# An antibody Fv against a Bacillota DNA-packaging protein

The surface this antibody covers on its target, a DNA-packaging protein from Bacillota, is mostly helical. Exposed aliphatic side chains lie among charged ones, with a loop along one edge.

Target sequence: MDQLLQKIKTSLRIKHDKLDDELLATIEAALIDLKLGGIHKLDVDDALIYRAIQLYCKASYGMAGEASDKYQASYDMLKVSLALAGDYNGYT

Starting Fv: VH: EVQLVQSGAEVKKPGESLKISCKGSGYNFKTKHIGWVRQMPGKGLEWMGIINPLNNGTRYSPSFQGQVTISADKSITTAYLQWSSLKASDTAMYYCARIHGTYSLDLAYWGQGTLVTVSS VL: DIVMTQTPLSSPVTLGQPASISCRSSQSLVEYGGKNQLSWLQQRPGQPPRLLIYKASNRASGVPDRFSGSGAGTDFTLKISRVEAEDVGVYYCMQSKAVPLTFGGGTKVEIK

Folding the sequences together gives this model.
């Protein structure tokens, strides 16, 4: 989790610790959202799970308006794709 | 401290609409899902559904899909449960509850409940 | 849907004596990463539910250590080592592995 937090902070260009608790809560919310979407393999070391978490966090803390909407849309598309993939949805 | 404060008791007639509220405080509202739970008089607990306040994404129990609407307004840190047309069988206590936040859907923080009475 | 079955339906207990509540699920509650997605709630008379135990065995903040959870897979137990008057109420297990989230039917603990 600490390694994931640092990777997310780098992706968001955050160089301080003042948002760490809020970012951890947002990462947790992303994992919950994926679970509710039907994704079983919630492995933060998996590249596609990490990408989904990254997009979720960018939508929450990214640039204003239109950029946030694009990250949300990308997250939603990836979530649907993972939910249909046997390696991720637990139907294997 | 985390608090969920629900709107007051309601007495309604069949066919009327209703929207009850659940205001969260003491945490970052957009980071924690809010669920709704029904308890009919003298009965157990029934999960109705859950909402992500960040994006208003919802999941409903099949028993409640199409029967209620769950929504949230993160600008005023409030979640809602709404009926377009109440039935006498909707008479119950309704709780909102926030997830624990330890990578689980466990319901850790509960509102005080809103009693809804629907009678002719 | 995952069906949750609690026994007993009622557990009258002498003050200071132990109580034990069983919860069984129709499917394994083990999620990815090996954690059991089972919680225990307490509902005192006239009050909202309160989280006691999450992930089968972890006490929630502020819950006395006389409450303990155990079990895995499909079989879970809540134990109260020494029942106190304030422990009167209805106890529910809840699974959080799969939507819809589902509760056991409840166990009423009362003082005899």
């Amino acid at each position: 989790m600490d390694q994931l937090l640092q990777k997310i902070k780098t992706s968001l260009r955050i160089k301080h610790d003042k948002l760490d608790d809020e970012l951890l809560a947002t990462i947790e919310a992303a994992l919950i959202d994926l679970k509710l979407g039907g994704i079983h393999k919630l492995d933060v070391d998996d590249a596609l799970i990490y990408r989904a978490i990254q997009l979720y966090c960018k939508a929450s803390y990214g640039m204003a308006g239109e950029a946030s909407d694009k990250y949300q849309a990308s997250y939603d598309m990836l979530k649907v794709s993972l939910a249909l993939a046997g390696d991720y949805n637990g139907y294997t | 401290e985390v608090q969920l404060v629900q709107s007051g008791a309601e007495v309604k007639k069949p066919g009327e609409s209703l929207k009850i509220s659940c205001k969260g405080s003491g945490y970052n509202f957009k980071t924690k899902h809010i669920g709704w739970v029904r308890q009919m008089p003298g009965k157990g607990l029934e999960w109705m559904g859950i909402i992500n306040p960040l994006n208003n994404g919802t999941r409903y129990s099949p028993s409640f899909q199409g029967q209620v609407t769950i929504s949230a307004d993160k600008s005023i840190t409030t979640a809602y449960l709404q009926w377009s047309s109440l039935k006498a069988s909707d008479t119950a206590m309704y709780y909102c509850a926030r997830i624990h936040g330890t990578y689980s859907l466990d319901l850790a923080y509960w509102g005080q409940g809103t009693l809804v009475t629907v009678s002719s | 849907d995952i069906v949750m079955t609690q026994t007993p339906l009622s557990s009258p207990v002498t003050l200071g004596q132990p109580a034990s509540i069983s919860c069984r699920s129709s499917q394994s509650l083990v999620e990815y990463g090996g954690k059991n997605q089972l919680s225990w709630l307490q509902q005192r008379p006239g009050q909202p539910p309160r989280l006691l135990i999450y992930k089968a065995s972890n006490r929630a903040s502020g819950v006395p250590d006389r409450f303990s959870g155990s079990g895995a897979g499909t079989d879970f137990t809540l134990k109260i080592s020494r029942v106190e008057a304030e422990d009167v109420g209805v106890y529910y297990c809840m699974q959080s592995k799969a939507v819809p989230l589902t509760f056991g039917g409840g166990t009423k603990v009362e003082i005899k």

Binder residues carry H: for the heavy chain or L: for the light chain, and target residues have no prefix. Numbering runs sequentially along each chain rather than following an antibody scheme.

In the starting design, H:H33, H:I50, H:I99 and H:L105 cover the hydrophobic patch formed by I32 and L36. Around it, H:K32 pairs with E28, H:N52 hydrogen-bonds to D33 and Y56, and L:Y32 lies along the loop from H40 to D43. All structures here are predicted, and the binding outcomes are computed from them rather than measured.

## Trial 1: H:G57Y

Against the starting design, H:G57Y wins on predicted affinity. This CDR-H2 glycine makes no lasting contact, whereas tyrosine rests against L36 and K79 and hydrogen-bonds to the L36 backbone. H:K30 also gains a bond to the S60 backbone. The new contacts may help, or replacing a flexible glycine may simply steady the loop. This variant becomes the current lead.

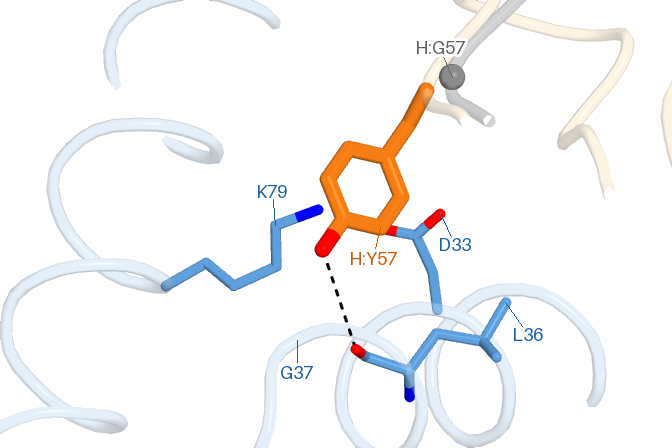
H:G57Y, with the old side chain gray, the new one orange, and target residues D33, L36, G37 and K79 blue. In every panel, a dashed line is a polar contact in that particular model; a bond that most other predictions lack is treated as absent in the text.

## Trial 2: H:L54F + L:E31D

Our model suggests that H:L54F + L:E31D enhances recognition of the target. In CDR-H2, phenylalanine keeps leucine's contacts with Y56 and S60 and adds A59. In CDR-L1, the shorter aspartate gives up the K35 salt bridge and only grazes H40, while L:Y32 loses L42. Broader aromatic packing may outweigh those losses, though neither mutation is tested alone. Both enter the current lead.

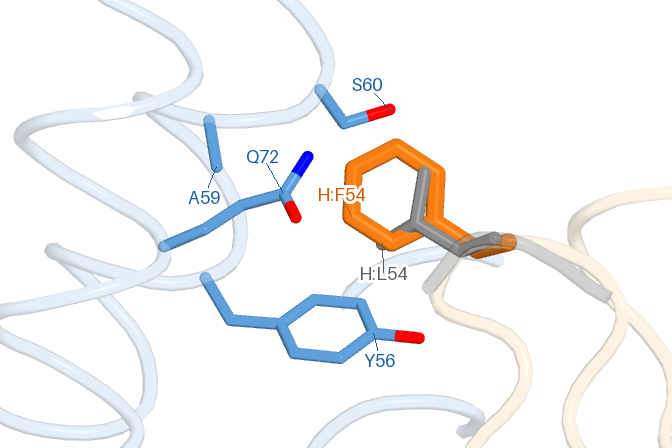
H:L54F with target residues Y56, A59, S60 and Q72.

## Trial 3: H:I99K + L:K97Y

With H:I99K + L:K97Y, the complex is predicted to form far less readily. The CDR-H3 lysine retains isoleucine's contact with I32 and adds a salt bridge to E28, while the CDR-L3 position stays marginal. Burying a charge beside I32 may cost more than the bridge repays, but either mutation could be responsible. Neither is kept.

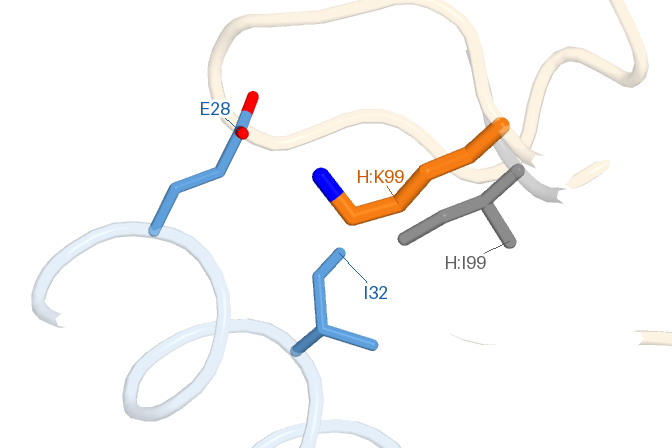
H:I99K with target residues E28 and I32.

## Trial 4: L:Y32F

Per the model, L:Y32F probably leaves affinity about the same. Phenylalanine covers H40, K41 and D43 as tyrosine does, and also reaches L42. The hydroxyl seems dispensable here, and the current lead stands.

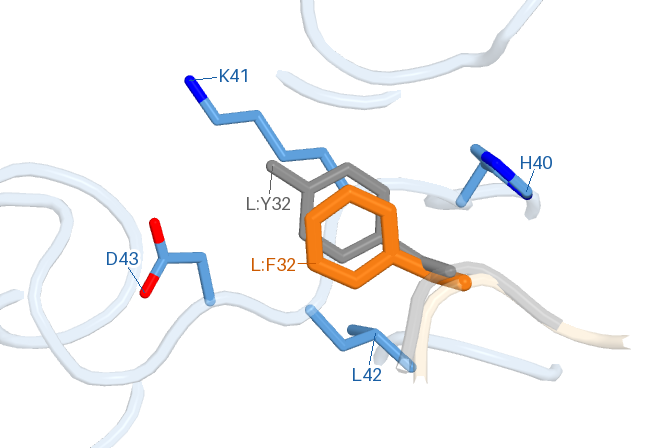
L:Y32F with target residues H40 through D43.

## Trial 5: L:S96R

With L:S96R, predicted binding goes down sharply. The backbone of this CDR-L3 serine hydrogen-bonds to K35, which arginine hardly brushes. The heavy chain also loses links from H:K30 to S60 and from H:K32 and H:Y103 to E28, suggesting that the long, charged side chain disturbs the wider fit. Serine stays.

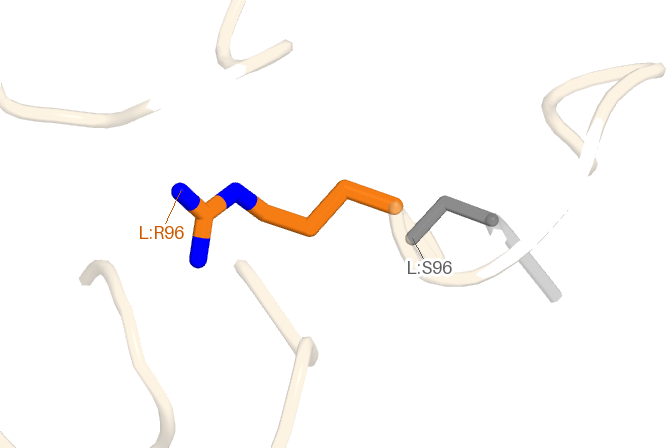
L:S96R, with no target residue near enough to be drawn.

## Trial 6: L:G33N

After L:G33N, the binder is expected to bind much as before. Asparagine gives this CDR-L1 position, previously without a stable contact, a hydrogen bond to the L42 backbone. Such a bond may do little more than replace one to water. The mutation is not carried forward.

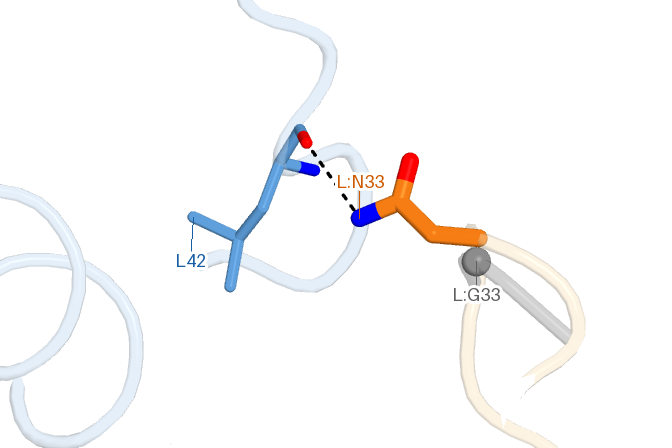
L:G33N with target residue L42.

## Trial 7: H:H33Y

Against the current lead, H:H33Y loses heavily on predicted affinity. The CDR-H1 histidine sits against I32 and L36. Tyrosine keeps these, reaches A29 and hydrogen-bonds to D33, but H:L105 comes away from K35. The richer contacts do not explain the drop, though the larger ring may crowd this central site. Histidine stays.

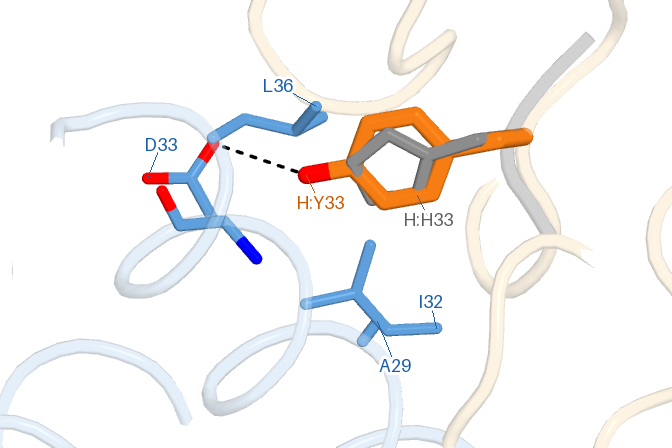
H:H33Y with target residues A29, I32, D33 and L36.

## Trial 8: H:N28R + H:Y103W

Our model suggests that H:N28R + H:Y103W hinders recognition. In CDR-H1, arginine exchanges a hydrogen bond to E22 for a salt bridge. In CDR-H3, tryptophan covers M1, E28 and L31 like tyrosine and still bonds to E28. These contacts offer no clear cause for the loss, and the pair is dropped.

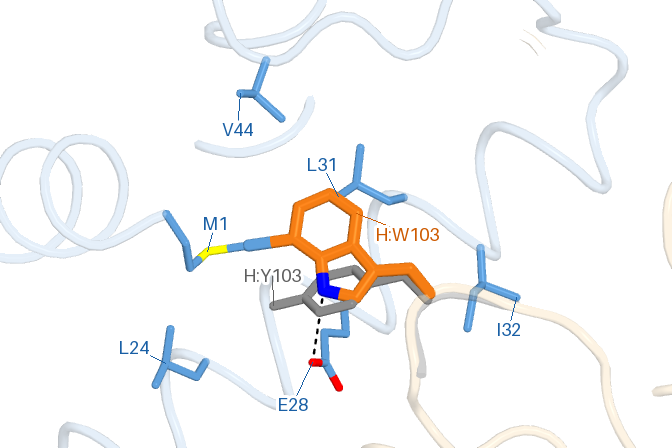
H:Y103W with target residues including M1, E28 and L31.

## Trial 9: H:I50T + H:R59H

With H:I50T + H:R59H, the modelled complex forms less readily. Both CDR-H2 positions still touch L36, and histidine preserves arginine's bond to its backbone. However, H:Y57 loses its hold on L36 and H:K30 its bond to S60. New contacts from H:H33 to D33 and L:V99 to L36 apparently do not compensate. The smaller pair may enclose L36 less well, and is not kept.

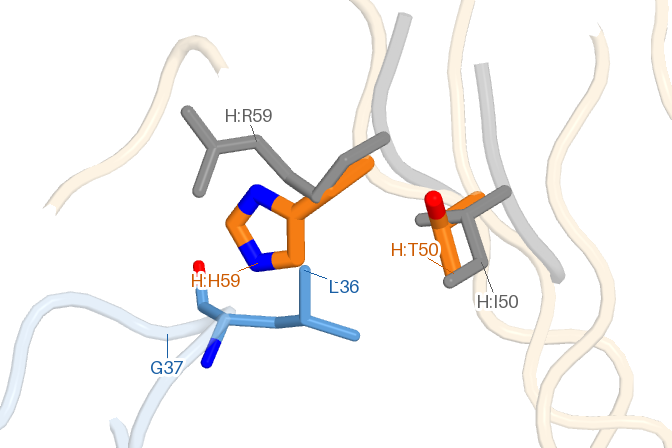
H:I50T + H:R59H with target residues L36 and G37.

## Trial 10: H:Y57S + H:G101F

Per the model, H:Y57S + H:G101F probably lowers affinity a great deal. Serine gives up tyrosine's contacts with L36 and G37 and only skims D33 and K79. In CDR-H3, phenylalanine finds no steady partner, and the backbone bonds from H:G101 and H:Y103 to E28 disappear. That loop may need glycine's small size or flexibility, though this trial cannot separate the mutations. The current lead stands.

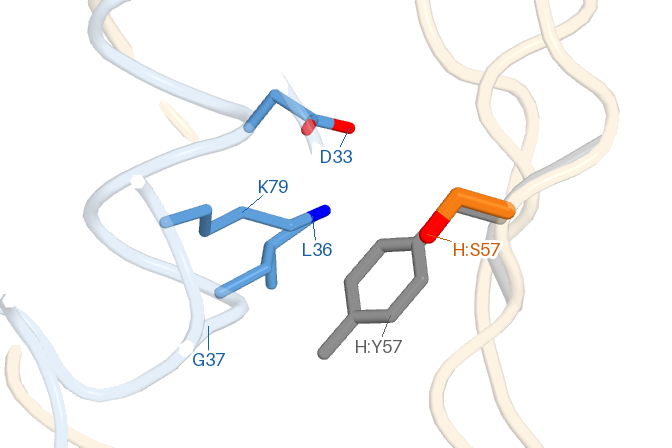
H:Y57S with target residues D33, L36, G37 and K79.

## Trial 11: H:N52R

With H:N52R, computed binding falls steeply. Asparagine's hydrogen bonds to D33 and Y56 give way to a contact with A29, and neighbouring H:F54 loses Y56. H:K30 switches from S60 to E22, where H:N28 loses its bond. A short polar side chain seems to fit this part of CDR-H2 better than a long one, so asparagine stays.

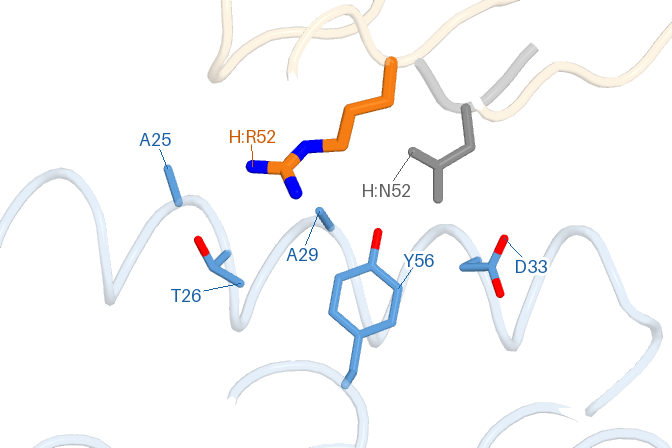
H:N52R with target residues including A29, D33 and Y56.

## Trial 12: H:T31V

After H:T31V, the binder is predicted to hold about as tightly. Threonine and valine have similar shapes and both rest on A25, so the hydroxyl at this CDR-H1 position probably adds little. The current lead is unchanged.

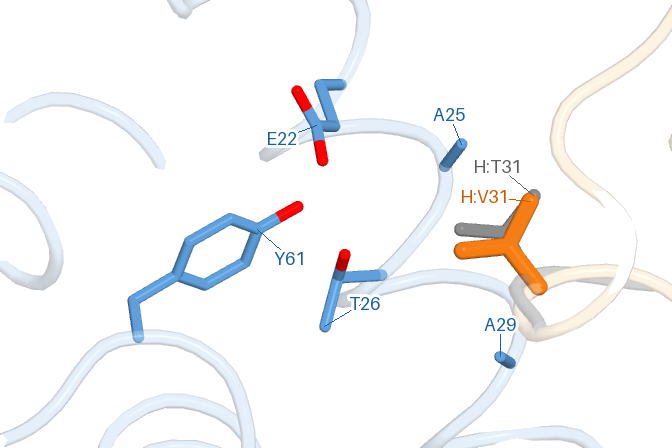
H:T31V with target residues including A25, T26 and A29.

## Trial 13: H:Y103A

Against the current lead, H:Y103A roughly ties on predicted affinity. Alanine still touches E28 but loses M1 and L31. Links to E28 from H:K32 and the backbones of H:T102 and H:Y103 also go. The contacts would suggest a penalty, so the ring apparently contributes less than its footprint implies. Tyrosine is retained.

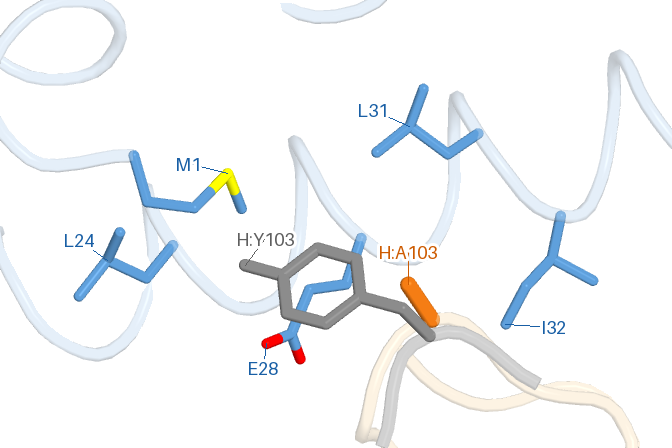
H:Y103A with target residues including M1, E28 and L31.

## Trial 14: H:N28Y

Our model suggests that H:N28Y has little effect on recognition. Tyrosine trades the hydrogen bond to E22 for packing across D21 and E22, plausibly an even exchange at the rim of the interface. It is not adopted.

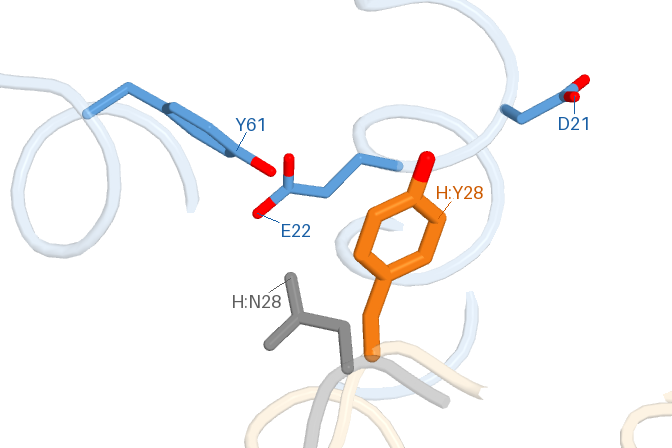
H:N28Y with target residues D21, E22 and Y61.

## Trial 15: H:N52Y + H:Y103P

With H:N52Y + H:Y103P, the complex is expected to form far less readily. Tyrosine bonds to T26 instead of D33 and Y56, while proline keeps only a contact with E28. The binder shifts on the target, bringing H:N55 to Y56 and S60 and breaking the H:K32 salt bridge. This fits a need for a compact residue at H:N52, although proline may also distort CDR-H3. Neither mutation is kept.

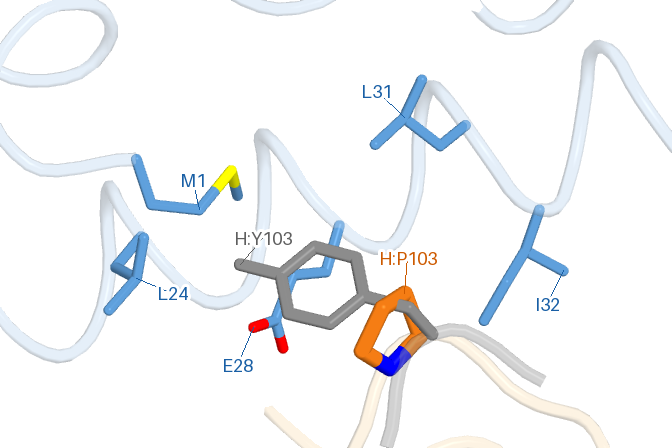
H:Y103P with target residues including M1, E28 and L31.

## Trial 16: L:Y32N

Per the model, L:Y32N probably does not alter affinity much. Asparagine lets go of K41 and D43 but stays against H40 and bonds to its backbone. Together with L:Y32F, this suggests that the target loop does not demand a particular side chain here. The current lead stands.

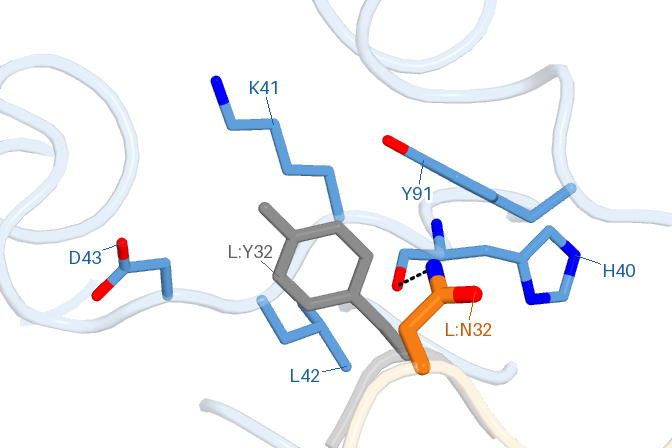
L:Y32N with target residues H40 through D43 and Y91.

## Trial 17: H:Y57S

With H:Y57S alone, predicted binding stays about level. Serine loses the L36 and G37 contacts and scarcely reaches D33 and K79, so the gain in trial 1 may owe more to replacing glycine than to adding a ring. The result also points to H:G101F as the likely cause of the drop in trial 10. Tyrosine stays.

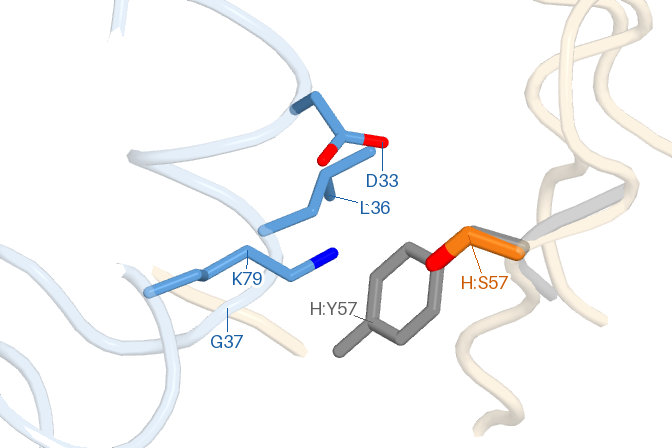
H:Y57S with target residues D33, L36, G37 and K79.

## What this target wants from a binder

The best design carries H:G57Y + H:L54F + L:E31D, and its predicted binding is far better than that of the starting Fv.

Final sequence: VH: EVQLVQSGAEVKKPGESLKISCKGSGYNFKTKHIGWVRQMPGKGLEWMGIINPFNNYTRYSPSFQGQVTISADKSITTAYLQWSSLKASDTAMYYCARIHGTYSLDLAYWGQGTLVTVSS VL: DIVMTQTPLSSPVTLGQPASISCRSSQSLVDYGGKNQLSWLQQRPGQPPRLLIYKASNRASGVPDRFSGSGAGTDFTLKISRVEAEDVGVYYCMQSKAVPLTFGGGTKVEIK

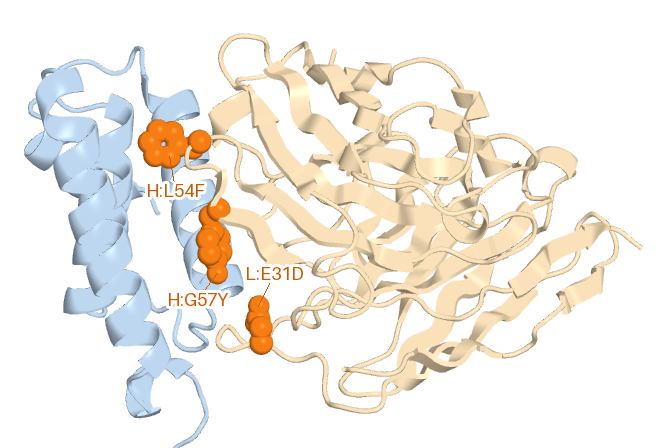
The whole final complex, with the target pale blue, the binder pale orange and side chains that differ from the start as orange spheres.

The predictions favor a close fit around I32 and L36, supplied by H:H33, the aliphatic H:I50, H:I99 and H:L105, and H:R59, which also bonds to the L36 backbone. Around this core they favor compact residues that hold hydrogen bonds in place: H:N52 facing D33 and Y56, L:S96 at K35, and probably H:G101 at E28. Tyrosine or serine serves in place of H:G57. Phenylalanine suits the Y56, A59 and S60 surface, although H:L54F shares its credit with L:E31D.

The rim is more forgiving, with single mutations at H:N28, H:T31, H:Y103, L:Y32 and L:G33 leaving modelled affinity about level. The predictions argue against bulky replacements at H:H33, H:N52, L:S96 and probably H:G101. More tentatively, since the evidence comes from paired mutations, they disfavor a charge at H:I99, shrinking H:I50 and H:R59 together, and combining H:N28R with H:Y103W. On this surface, they favor preserving the central fit over adding another hydrogen bond or salt bridge.